Researcher: An arginine sits on a strand of our target, a KTSC domain-containing protein, in a site that also takes in helices and loops.

The target sequence is: MYSYELYLNILITINKYIMNIKVSNLVSDSGNNIANQFSIRTPKGRYFQSYDSMIAFVPYHGLIKLDATYWDYSRTTSKYRNKFLGLTTDQIKQRIKDKTIKLTNLNK

The starting nanobody is: QLQLQESGPGLVKPSETLSLTCTVSGGSVSNIFYEWSWIRQPPGKGLEWIGHIWNGVKPEYNPSLENRVTISVDTSKNQFSLKLSSVTAADTAVYYCARGPFGYGGPDAVEYRGQGTLVTVSS

Structure prediction before any mutation:
């Protein structure tokens, strides 16, 4: 455990660096960039974009959102969506049913 | 119960690469609700954020260190690692690995860190 003041200074420093928009590739277990699969960090959370389609949003606060049209579009989309979210397809489907993941339009 | 343990050489020669590993138990490095960080405290100075990684996405780094630092994850061992190249005496510090909430949004968040490991850069 470290003091609250010291902890707060670390959080302030980290917030400075993550408040900008930044695009990065997803990386394989070998550390290589995965083509056309992107994480977009924004002040409100992280998006997953596959090729030209926004697929998922993990907000800092609130529910995970998936694009109603493209979230399960292809095997490639589903593979990297699952990697990004840390969930299996079955887990995602269950959470859509119990409304702990929200379907919405992320591509407007 | 979450535990974080730093390991690696305590002595590194100037111009070489500092290499540390954080072993996580009682939690998973793949949990998307957390970010995994390296921080350091040079003797007599405040804490400095080195960088963090979230769930296999390319890490985020302190711009002052960005060209010399690499953070990586080994999910099979539930570990994440730090490499800092081209070290000088200014890199002597206690190095900590830490877990923070995804997005690091509030001053009231409670964070876990390891005990820290002193790395001395000396000839």
């Amino acid at each position: 455990m470290y003091s609250y003041e010291l902890y707060l200074n670390i959080l302030i420093t980290i917030n400075k660096y993550i408040m900008n928009i930044k695009v990065s590739n997803l990386v394989s277990d070998s550390g290589n960039n995965i083509a056309n699969q992107f994480s977009i960090r924004t002040p409100k959370g992280r998006y997953f974009q596959s090729y030209d389609s926004m697929i998922a949003f993990v907000p800092y606060h609130g529910l995970i959102k998936l694009d109603a049209t493209y979230w399960d579009y292809s095997r490639t989309t589903s593979k990297y969506r699952n990697k990004f979210l840390g969930l299996t397809t079955d887990q995602i489907k269950q959470r859509i049913k119990d409304k702990t993941i929200k379907l919405t339009n992320l591509n407007k | 119960q979450l535990q974080l343990q730093e390991s690696g050489p305590g002595l590194v020669k100037p111009s070489e690469t500092l290499s540390l590993t954080c072993t996580v138990s009682g939690g998973s490095v793949s949990n998307i609700f957390y970010e995994w960080s390296w921080i350091r405290q040079p003797p007599g100075k405040g804490l400095e954020w080195i960088g963090h990684i979230w769930n296999g996405v390319k890490p985020e780094y302190n711009p002052s260190l960005e060209n010399r630092v690499t953070i990586s994850v080994d999910t099979s061992k539930n570990q994440f690692s730090l490499k800092l190249s081209s070290v000088t005496a200014a890199d002597t510090a206690v190095y900590y690995c830490a877990r923070g909430p995804f997005g690091y949004g509030g001053p009231d968040a409670v964070e876990y860190r390891g005990q820290g490991t002193l790395v001395t850069v000396s000839s």

How do they meet, numbering each chain sequentially rather than by an antibody scheme?

Modeller: That arginine, target R46, pairs with binder E60 and lies against binder W54 in CDR2 and F102 in CDR3. The nanobody framework covers the target helix bearing I10, T13, I14 and Y17. All structures and binding effects here are computed predictions, not experimental measurements.

Researcher: Call the best design so far the reference. K58A in the binder: good idea or bad idea?

Modeller: Good idea; predicted affinity rises, and this mutant becomes the reference. The CDR2 lysine only grazes target S24, N25 and V27, and alanine only grazes S39 and R46. The binder shifts, and its V57 gains a backbone hydrogen bond with target V27. Removing a long, positive side chain near an arginine may help the loop settle.

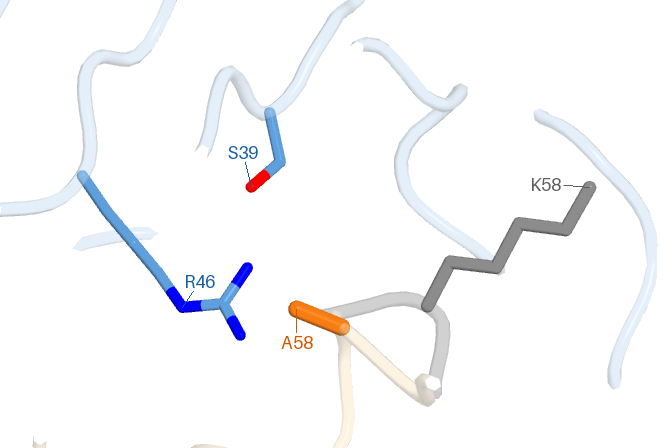
Binder K58A near target S39 and R46, with the old side chain gray, the new one orange and target residues blue. In every panel, a dashed line is a polar contact in that particular model; the text follows the consensus of the predictions, so the two can differ.

Researcher: Give me a call on V29I with G100S: keep, cut, or indifferent?

Modeller: Keep both; modelled binding improves. Position 29 in CDR1 has no lasting target contact either way, while the new CDR3 serine brushes target I14. The pose adjusts, with binder G56 and A58 bonding backbone to backbone with target V27 and N25. Neither mutation can take the credit alone.

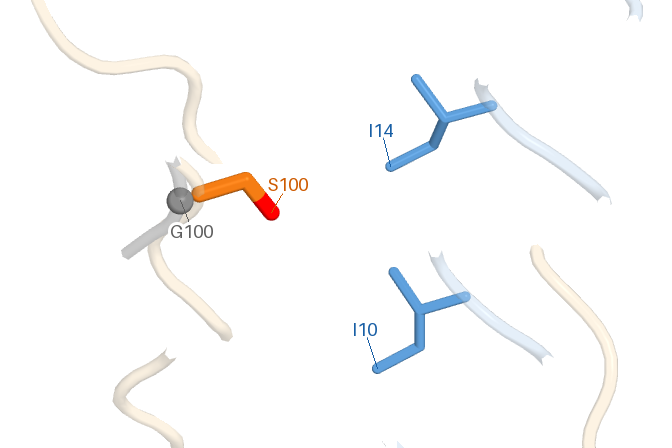
Binder G100S with target I10 and I14.

Researcher: Is N55T with Y104M an upgrade?

Modeller: No, a large predicted downgrade. Binder N55 hydrogen-bonds to the backbone of target K83 and F84, and threonine loses both bonds. In CDR3, methionine keeps the tyrosine's contacts with target I14 and I18 but drops N15. Threonine's shorter reach is a plausible cause, though the mutations come together.

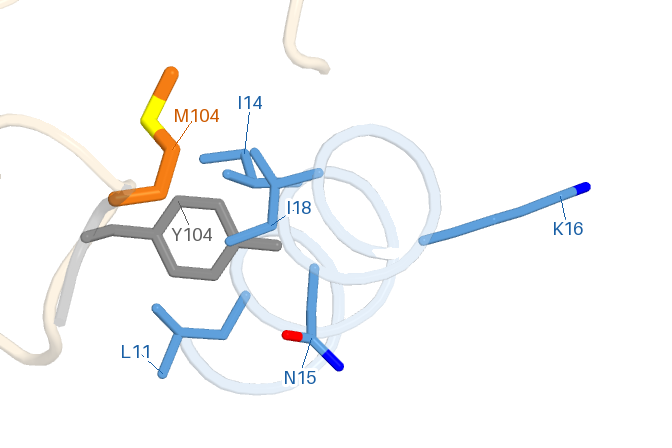
Binder Y104M with target I14, N15 and I18.

Researcher: Does E35D favour binding or disfavour it?

Modeller: Disfavours it, by prediction. Neither acid at this CDR1 position holds a steady target contact, so there is no direct explanation. The effect may pass through CDR2, where contacts rearrange and binder N55 loses its bond to target K83.

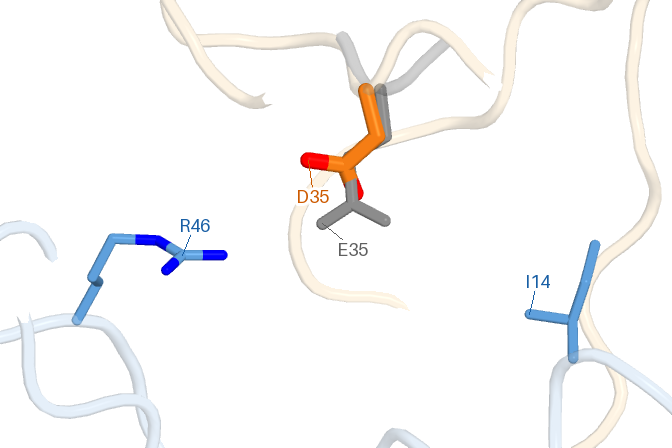
Binder E35D with target I14 and R46.

Researcher: I need a binder at least as good as the reference. Does Y61F with F102L clear that bar?

Modeller: No, it is expected to fall far short. Binder F102 lies against target R46, V58, P59 and Y60, whereas leucine reaches only Y60, and the pose moves. Binder position 61 gains just a glancing contact with target Y17. I suspect leucine cannot cover the patch as a broad ring does, but it isn't tested alone.

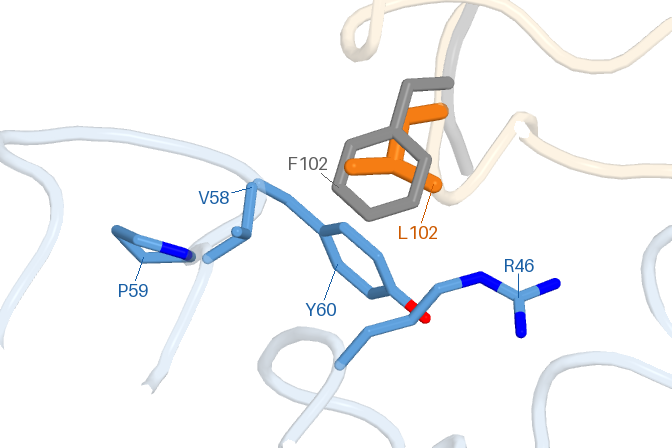
Binder F102L with target R46, V58, P59 and Y60.

Researcher: G56V with Y61F: good idea or bad?

Modeller: Bad idea; computed binding drops. Valine keeps the glycine's backbone bond to target V27 and adds packing against L26 and F84, while binder position 61 stays out of contact. But the binder shifts and its N55 loses both backbone partners. Extra bulk may dislodge that neighbour, although Y61F could contribute.

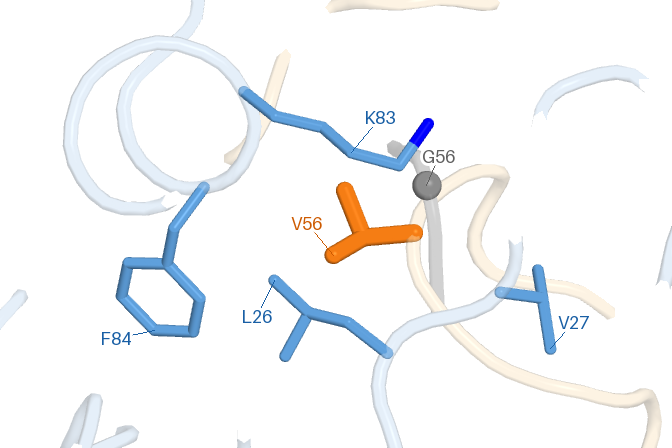
Binder G56V with target L26, V27, K83 and F84.

Researcher: Your call on W54A with G106V: keep, cut, or indifferent?

Modeller: Cut; predicted binding worsens sharply. The tryptophan spans target R46 and F84, offering a flat face that suits both arginine and another ring. Alanine scarcely reaches R46, and binder position 106 has no stable contact either way. Binder N55 loses its bonds and E60 its salt bridge to target R46, so the ring may also position CDR2.

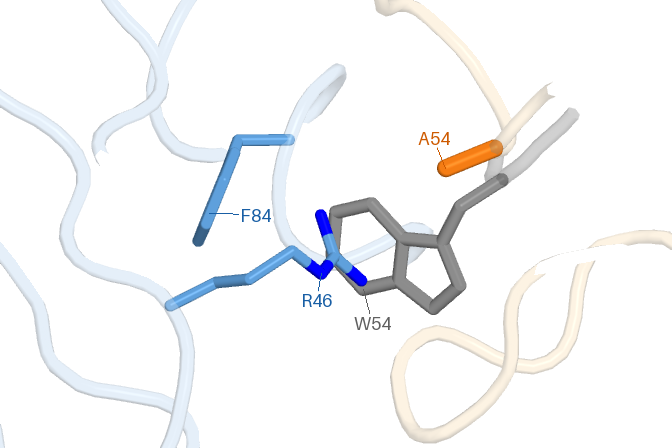
Binder W54A with target R46 and F84.

Researcher: Is G105P with D108L an upgrade?

Modeller: Yes, a predicted upgrade, and both carry forward. Neither original CDR3 residue holds onto the target. Now proline rests against target I14 and I18, and leucine against I10 and I14. The pair probably helps by covering this hydrophobic helix face, which offers little to glycine or aspartate.

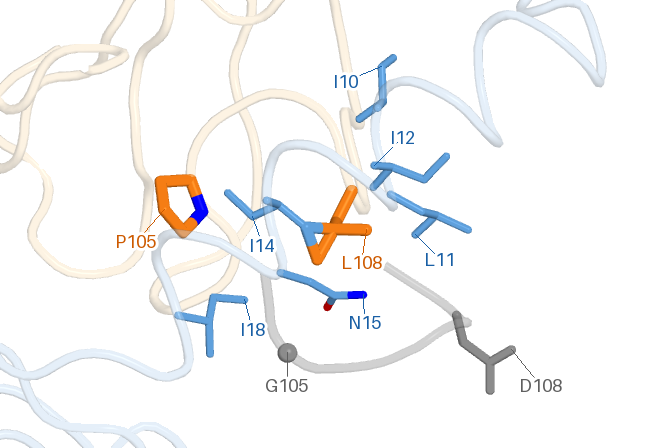
Binder G105P and D108L with target I10, I14 and I18.

Researcher: Does W54L with Y104W favour binding or disfavour it?

Modeller: Strongly disfavours it in the model. In the reference, binder W54 contacts target R46 and F84, while binder Y104 just skims target H61. The mutant cannot be placed reliably, so there are no new contacts to interpret. Losing the ring at 54 is one possible cause.

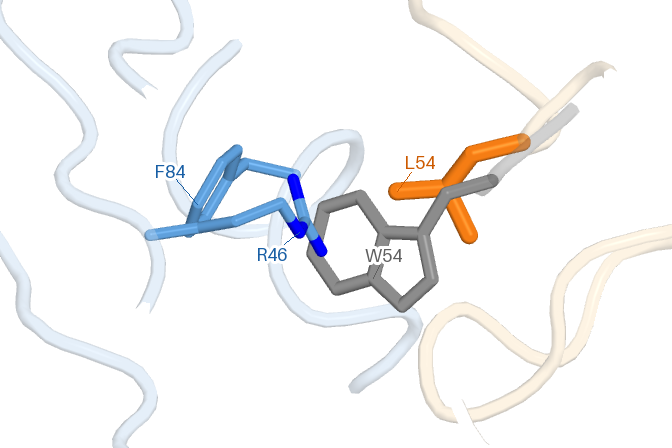
Binder W54L with target R46 and F84.

Researcher: Does the W54Q, G103L mutant at least match the reference?

Modeller: No, its predicted binding falls far below. Glutamine touches and hydrogen-bonds to target R46 but leaves F84, and binder N55 again loses its bonds. Leucine at 103 gives up the glycine's faint contacts with target I18 and Y60. Every mutant replacing W54 fares badly, suggesting the large ring matters, though each carries a second mutation.

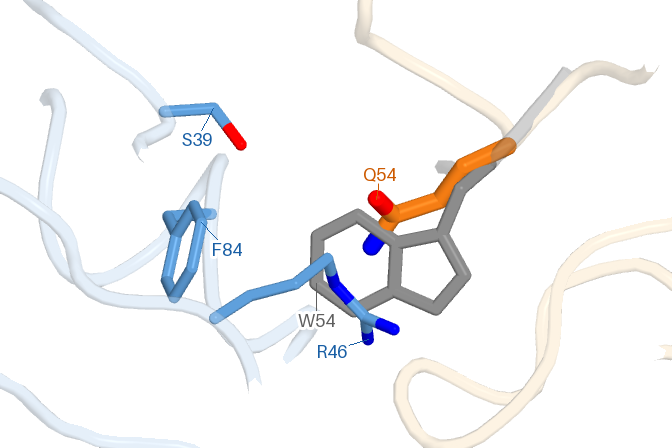
Binder W54Q with target S39, R46 and F84.

Researcher: I32L with E60W: good idea or bad?

Modeller: Bad idea; expected binding drops steeply. Binder I32 sits against target V58 and L85, and binder E60 forms salt bridges with target R41 and R46. No trustworthy pose emerges for the mutant. Tryptophan cannot balance those positive charges, making it my main suspect, but the leucine may also matter.

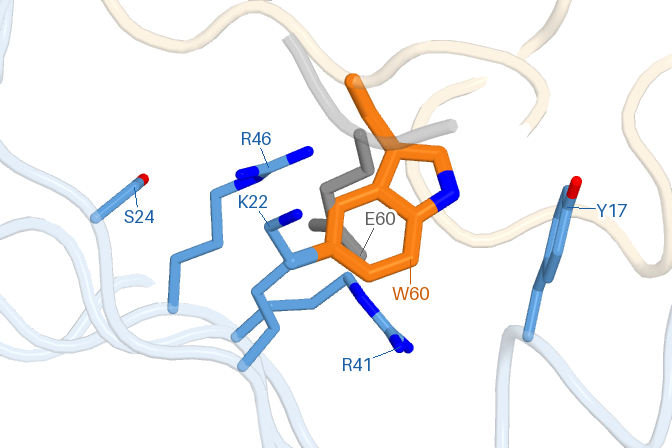
Binder E60W with target K22, R41 and R46.

Researcher: Keep, cut, or indifferent on L108G?

Modeller: Cut; modelled binding is far worse. The leucine's packing against target I10 and I14 disappears with glycine. The pose moves too, and binder A58 loses its backbone bond to target N25. This single mutation shows that position 108 matters in the predictions, probably through hydrophobic burial and perhaps by restraining the loop.

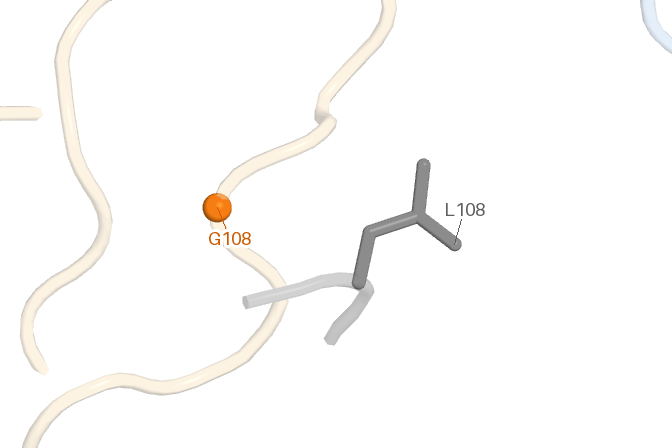
Binder L108G, with no target residue close enough to draw.

Researcher: Is S30T with H52I an upgrade?

Modeller: Yes, a computed upgrade, and the new reference. Position 30 stays off the target. Histidine at 52 only grazes target R46, whereas isoleucine lies against Y17, which binder P107 now meets too. Nonpolar packing around that tyrosine may explain the gain, though H52I isn't isolated.

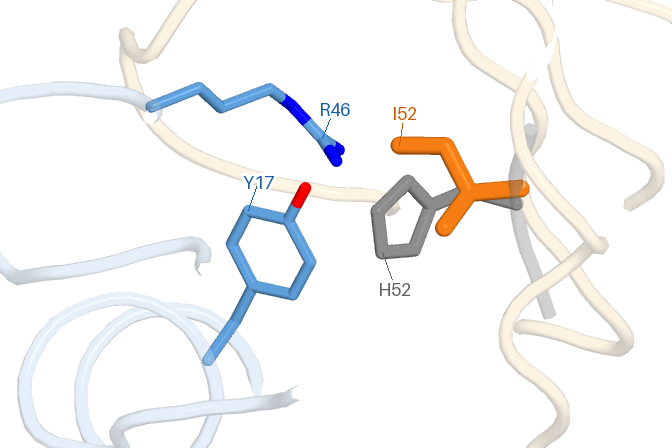
Binder H52I with target Y17 and R46.

Researcher: Does I32A with L108G favour binding or disfavour it?

Modeller: Heavily disfavours it, the prediction says. Alanine keeps target L85 but loses V58, and glycine gives up the leucine's contacts, now target I10 and T13. Since L108G is already very costly alone, the alanine's share is unclear.

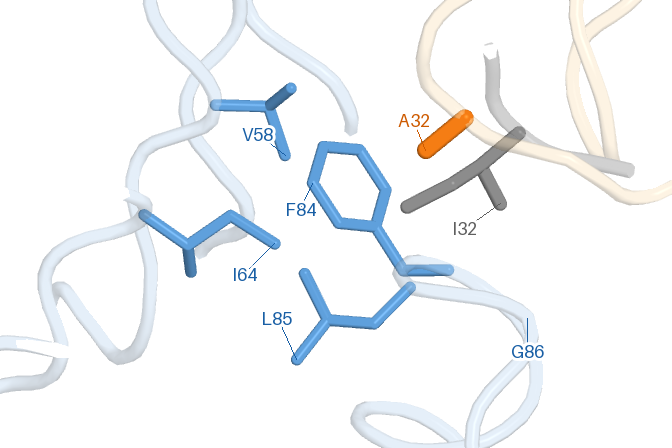
Binder I32A with target V58, I64 and L85.

Researcher: With the reference as the bar, does I52Y with F102Y clear it?

Modeller: No, it is predicted to fall short. Both tyrosines keep the earlier packing. Binder Y52 adds a hydrogen bond to target R46, and binder Y102 bonds to the backbone of target R46 and V58. However, binder P107 leaves target Y17, and binder E60 leaves target K22. The new bonds may not repay the cost of taking hydroxyls out of water.

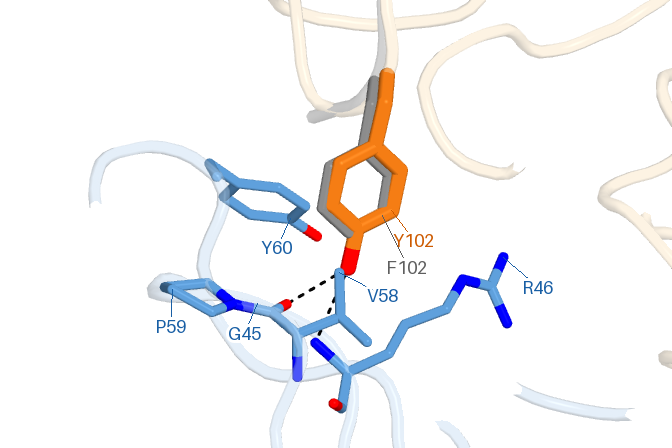
Binder F102Y with target R46, V58 and Y60.

Researcher: G103Y with G106Q: good idea or bad?

Modeller: Bad idea; predicted affinity falls. Tyrosine trades a light touch on target Y60 for packing against H61, while glutamine loses the glycine's faint contact with target Y17. The pose shifts and binder P107 also leaves that tyrosine. These glycines may permit a CDR3 shape that larger residues disturb.

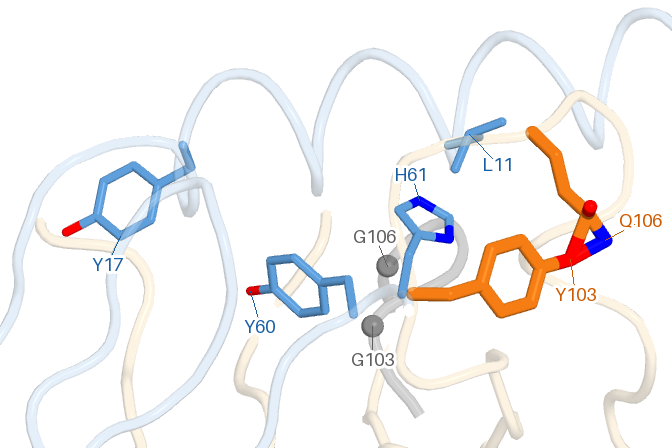
Binder G103Y and G106Q with target Y17, Y60 and H61.

Researcher: Which design ranks best overall?

Modeller: The one carrying V29I, S30T, H52I, K58A, G100S, G105P and D108L. It is predicted to bind far better than the start, with a confidently modelled interface.

Its sequence is: QLQLQESGPGLVKPSETLSLTCTVSGGSITNIFYEWSWIRQPPGKGLEWIGIIWNGVAPEYNPSLENRVTISVDTSKNQFSLKLSSVTAADTAVYYCARSPFGYPGPLAVEYRGQGTLVTVSS

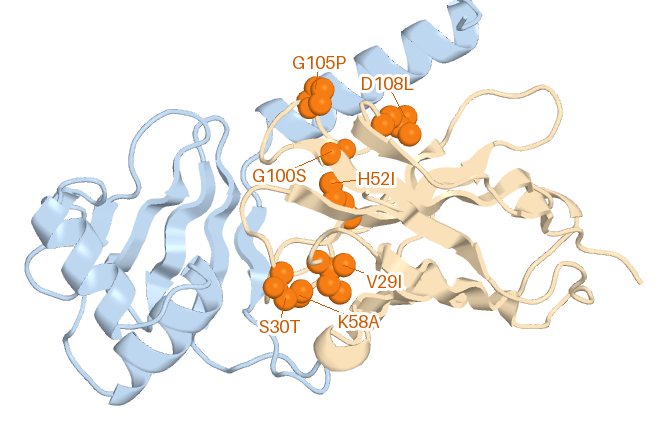
The final complex, with the target pale blue, the binder pale orange and side chains that differ from the start as orange spheres.

Researcher: What does this target want from a binder?

Modeller: Around target R46, the predictions favour aromatic rings and an acid: binder W54, which also reaches target F84; binder F102, which covers target V58 and Y60; and binder E60, which also pairs with target R41.

They favour compact CDR2 residues that bond to the target backbone, with binder N55 meeting target K83 and F84, and binder G56 and A58 meeting target V27 and N25. Along the helix they favour nonpolar side chains: binder L108 on target I10 and T13, and binder I52 and P107 on target Y17. Binder E35, which ends up hydrogen-bonded to that tyrosine, is preferred over aspartate.

They argue against stripping the side chain from binder 108 and, less directly because those mutations come in pairs, against losing the rings at 54 and 102, replacing N55 or E60, or enlarging the glycines at 56, 103 and 106. An added contact is no guarantee of better predicted binding when existing ones give way.